The starting design is a 73-residue minibinder that lays its second strand along a strand of the target, a PhnB protein from Actinomycetota, with its second helix packed alongside. Structures and binding effects throughout come from computation, not measurement.

Target: MSIDTTTHVNLRGDARAALEFYRSVFGGDLVAVTYADAHAAQRPEEADQIMWGQVTSPDGFRIMAYDVPSSRPWSRGDSPYFVSVRGADADEVSGYWKRLSADDRSTVVVDLAPSGWAPLYGMVTDPFGVTWVLDVAVTR

Starting binder: MEEIEVEGEDGEEMKRELMRYLKENWDSIKLVYIEEDNITLSTDEMTVKFSKKSLSEEQLDEIYRAIMRRFLR

Binder Lys30, Val32 and Ile34 make backbone hydrogen bonds to target Leu30, Ala32 and Thr34. Between them, binder Leu31 and Tyr33 reach toward a target helix, while the binder's own helix meets target Asp29, Val31, Asp37 and Trp52. All mutations are in the binder.

The first mutant combines K30E and Y64T. Lys30 pairs through its backbone, and Tyr64 packs against and hydrogen-bonds to target Asp37. In silico, the pair should lower affinity. No reliable pose emerges, though threonine may be too short to reach Asp37.

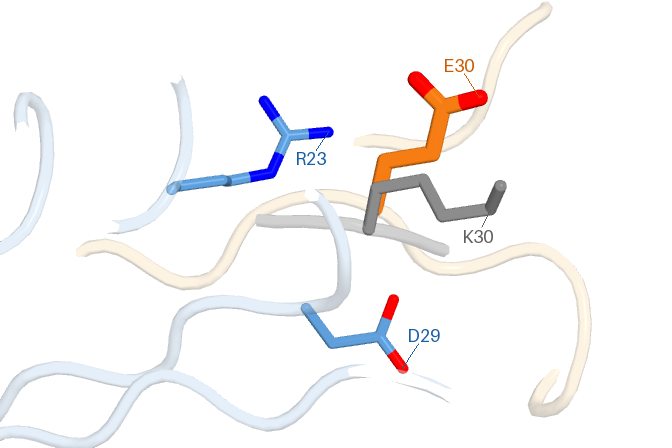
K30E near target Arg23 and Asp29, overlaid on the earlier pose, with the old side chain gray, the new orange and target residues blue. Dashes in these pictures mark polar contacts in a single prediction; the discussion ignores those that don't recur across predictions.

E57L and Y64L replace a glutamate that grazes target His39 and the tyrosine on target Asp37. My guess is that they weaken binding. The placement is uncertain, but leucine cannot hydrogen-bond to either partner.

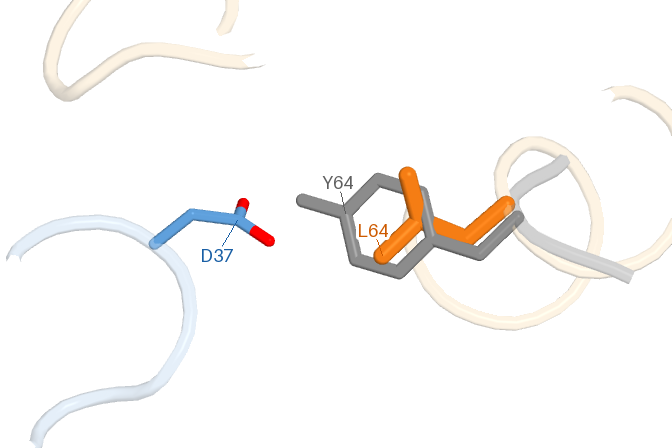
Y64L beside target Asp37.

E3Y and Y21F alter two residues with no lasting target contact. From what the model says, they likely diminish binding greatly. The complex is poorly defined, and the contacts offer no explanation.

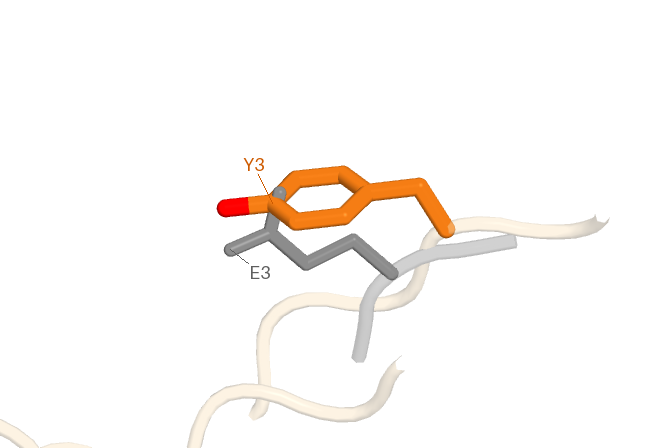
E3Y, with no target residue near enough to draw.

Here E35P and E36M are examined. Glu35 forms a salt bridge with target Arg16 and touches Thr34, while Glu36 rests on target Ala36. Predicted binding is sharply diminished, with no dependable pose. Proline removes the charge and may also strain the loop.

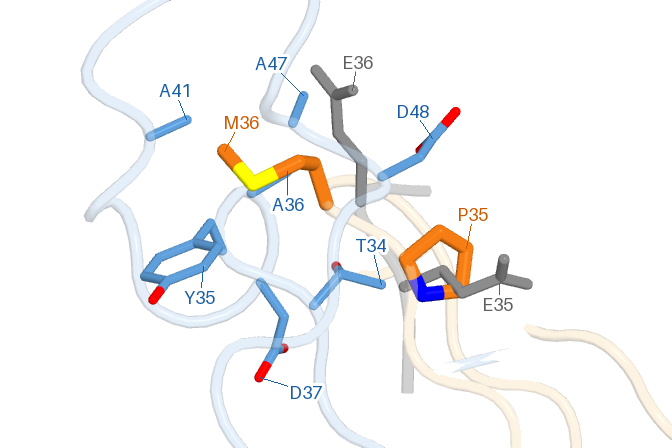
E35P and E36M overlaid on the earlier pose, near target Thr34, Ala36, Asp37 and Asp48.

E35K and L72I change that same bridging glutamate and a leucine lying on target Trp52. With both, affinity will probably fall steeply. The model cannot settle the complex. Lysine facing Arg16 could be repulsive, although L72I may contribute.

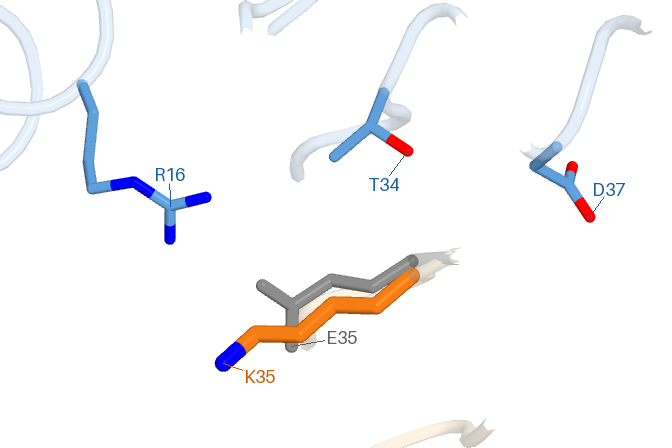
E35K with target Arg16, Thr34 and Asp37.

V32Y and Y33E sit mid-strand. Val32 packs on target Val31, and Tyr33 lies against target Arg16, Leu30 and Ala32, hydrogen-bonding to Glu20. In silico, this mutant should lower affinity substantially. Without a trustworthy pose, I can only suspect crowding at 32 or repulsion between the new glutamate and Glu20.

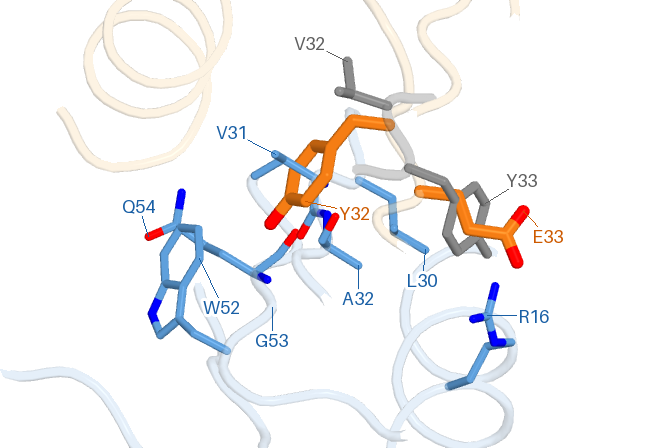
V32Y and Y33E overlaid on the earlier pose, near target Arg16, Leu30, Val31, Ala32 and Trp52.

K30M and M68E replace the backbone-paired lysine and a methionine on target Trp52. My guess is that binding weakens. The docking is unresolved, but a carboxylate seems a poor substitute against an indole ring.

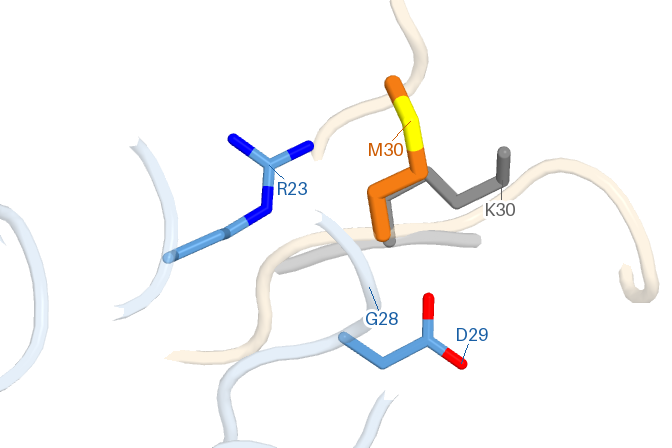
K30M near target Arg23, Gly28 and Asp29.

Y33M and M68L swap out the tyrosine bonded to target Glu20 and the methionine on target Trp52. The model suggests that they likely diminish binding severely. It finds no convincing pose. Both replacements are hydrophobic, so nonpolar character alone seems insufficient in at least one place.

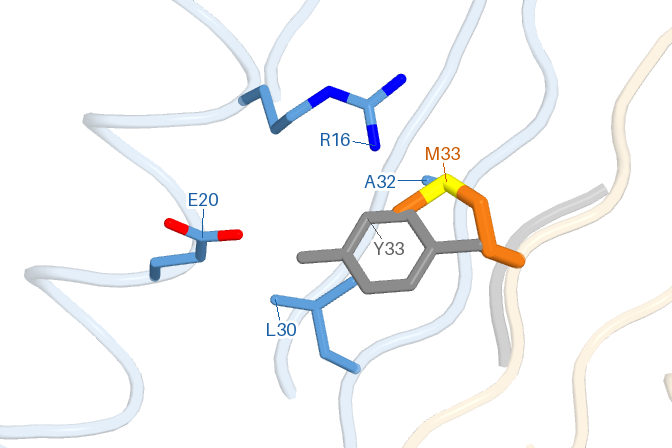
Y33M among target Arg16, Glu20, Leu30 and Ala32.

Here Y33L is examined alone, replacing the ring against target Arg16 and the hydroxyl bonded to Glu20. Computed binding is greatly diminished, and the pose becomes unreliable. This isolates Tyr33, which probably matters for its flat packing surface, its hydrogen bond, or both.

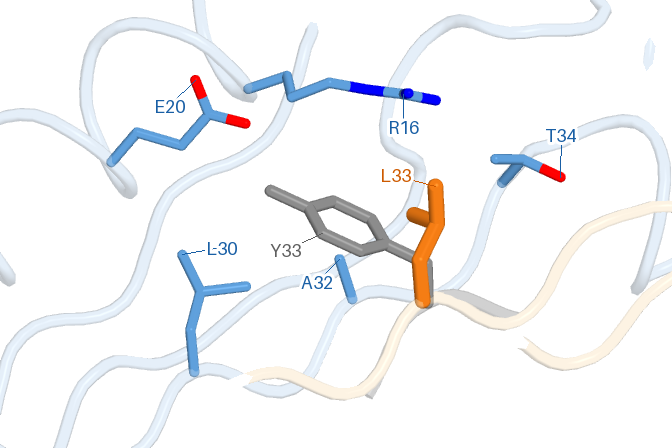
Y33L among target Arg16, Glu20, Leu30, Ala32 and Thr34.

K30M and Y33L together change the lysine paired with target Leu30 and the tyrosine packed on it. Affinity will probably drop a long way. Again no firm pose appears. Y33L does as much alone, so we learn only that methionine fails to rescue it.

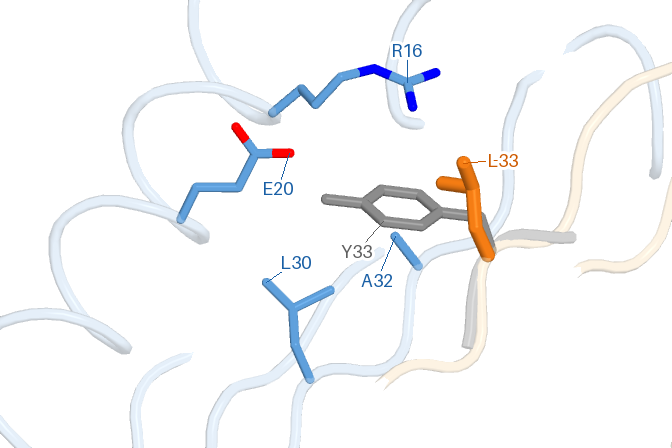
Y33L overlaid on the earlier pose, with target Arg16, Glu20, Leu30 and Ala32.

K30L and R73H alter the strand's first paired residue and the terminal arginine, which hydrogen-bonds to the backbone of target Ser57. In silico, they should lower affinity markedly. Histidine may lack the reach, but the geometry is too uncertain to separate the two effects.

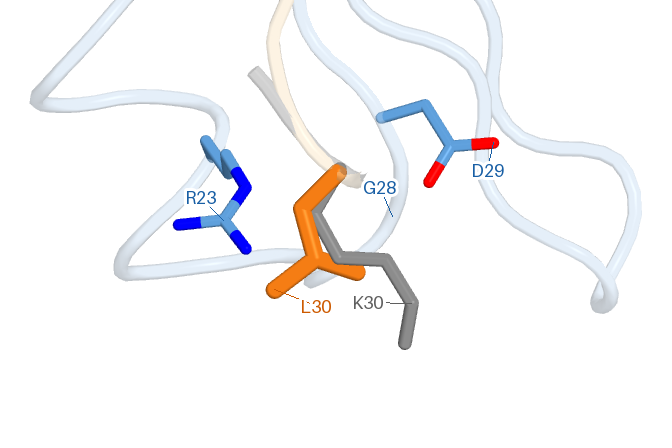
K30L overlaid on the earlier pose, near target Arg23, Gly28 and Asp29.

I29G and K30N replace an isoleucine that just brushes target Asp29 and the backbone-paired lysine. My guess is that they weaken binding considerably. No credible pose results. Glycine and asparagine are both poor strand formers and might fray the start of the pairing.

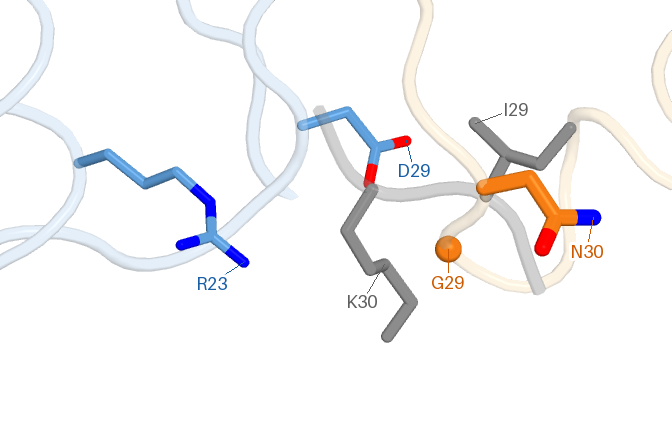
I29G and K30N overlaid on the earlier pose, near target Arg23 and Asp29.

I34L and L72F come next. Ile34 pairs with target Ala32 and Thr34 and packs on Val33 and Asp37, while Leu72 touches target Trp52. From what the model says, they likely enhance binding greatly, and this mutant becomes the current lead. Leu34 keeps those contacts and adds a backbone hydrogen bond to Thr34. Phe72 spans target Val31 and Trp52, although binder Phe71 leaves target Asp29. A better seated strand or broader packing could be responsible, and neither mutation can claim the gain alone.

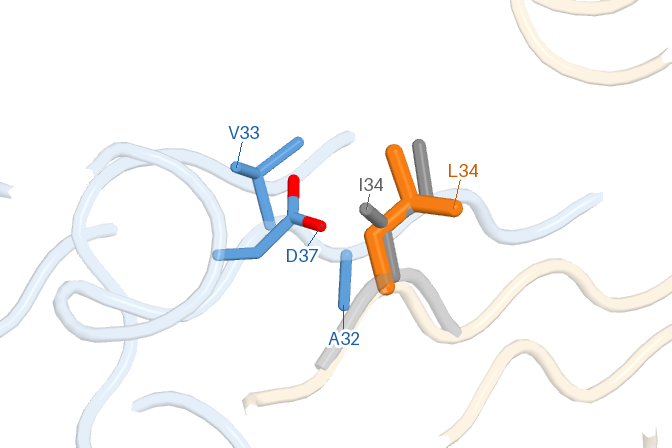
I34L against target Ala32, Val33 and Asp37.

Here L31I and Y64K are examined on that background, where Leu31 touches target Arg23 and Tyr64 bonds to target Asp37. Predicted binding is enhanced, so both carry forward. Ile31 packs on target Leu30 as well as Arg23. Lys64 forms a salt bridge with Asp37 and hydrogen-bonds to its backbone, and binder Glu57 gains a hydrogen bond to target His39. Isoleucine favors strands and lysine complements the acid, so either may help.

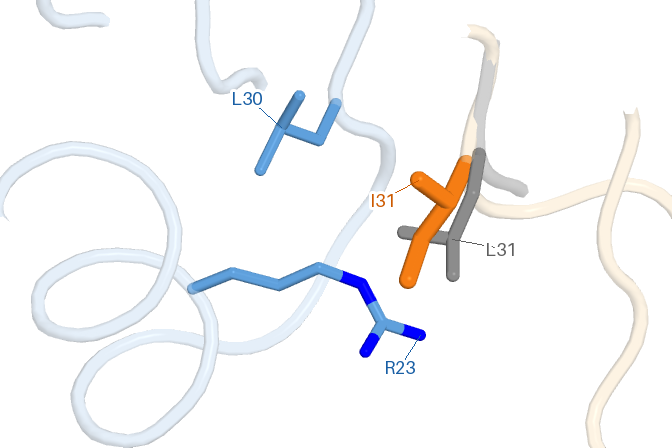
L31I against target Arg23 and Leu30.

F72A trims a ring that, in the current lead, rests on target Trp52. With this mutation, affinity will probably increase, and it is kept. Alanine still touches Trp52, so bulk seems unnecessary here, though the contacts do not explain the gain. It also hints that I34L mattered in the earlier pair.

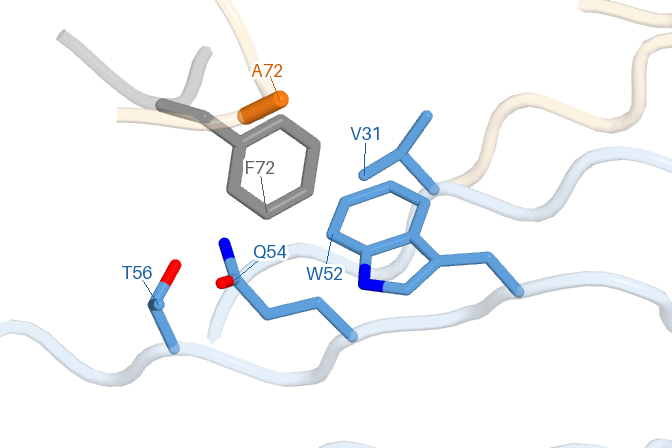
F72A near target Val31, Trp52, Gln54 and Thr56.

E35Y replaces the glutamate that bridges to target Arg16 and packs on Thr34. In silico, it should lower affinity, and the current lead stands. Tyrosine hydrogen-bonds to Arg16 and packs on target Thr34 and Asp48, but that apparently does not repay the lost charge pair. The proline and lysine mutants fit this reading.

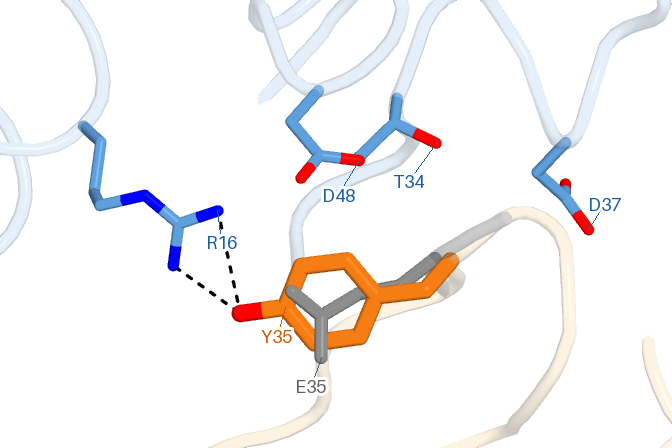
E35Y with target Arg16, Thr34, Asp37 and Asp48.

K30D and K64N remove the lysine paired with target Leu30 and the one bridging to target Asp37. My guess is that they weaken binding drastically, so neither is kept. Asp30 retains the pairing and gains a salt bridge to target Arg23, but Asn64 hardly reaches Asp37, and binder Glu57 loses target His39. Those losses may outweigh the new bridge, or aspartate may itself suit the strand poorly.

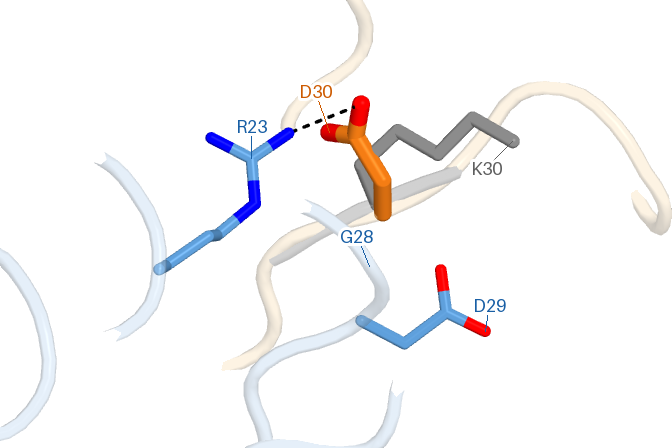
K30D near target Arg23, Gly28 and Asp29.

The best design carries L31I, I34L, Y64K and L72A, the last by way of phenylalanine. Its interface is modelled with confidence, and it is predicted to bind far better than the start.

Final binder: MEEIEVEGEDGEEMKRELMRYLKENWDSIKIVYLEEDNITLSTDEMTVKFSKKSLSEEQLDEIKRAIMRRFAR

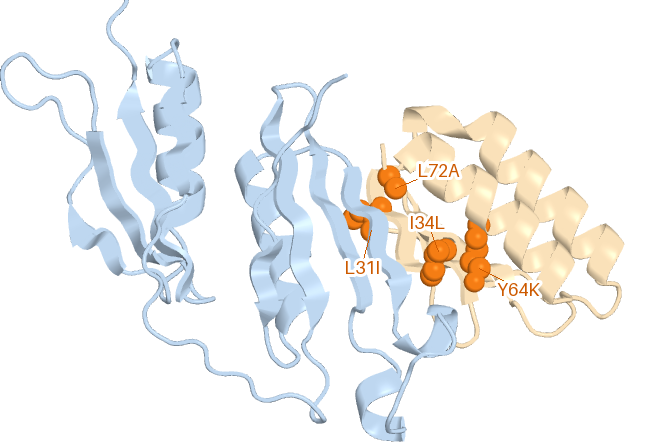
The final complex, with the target pale blue, the binder pale orange and side chains that differ from the start as orange spheres.

The predictions favor a binder whose strand pairs with target Leu30, Ala32 and Thr34, using nonpolar side chains at 31, 32 and 34 (isoleucine, valine and leucine here). The clearest preferences are tyrosine at binder 33, against target Arg16 and Glu20, and glutamate at 35 to pair with Arg16. On the helix, they favor a long hydrogen-bond donor such as lysine at 64 for target Asp37. Target Val31 and Trp52 take nonpolar cover from binder Met68, Phe71 and a small residue at 72. Binder Lys52 and Arg70 supply untested salt bridges to target Asp37 and Asp29.

The models argue against aliphatic replacements at 33 and losing the charge at 35. Shorter side chains at 64 and any replacement of Lys30 also fare badly, though only ever in double mutants, so those cautions are less certain.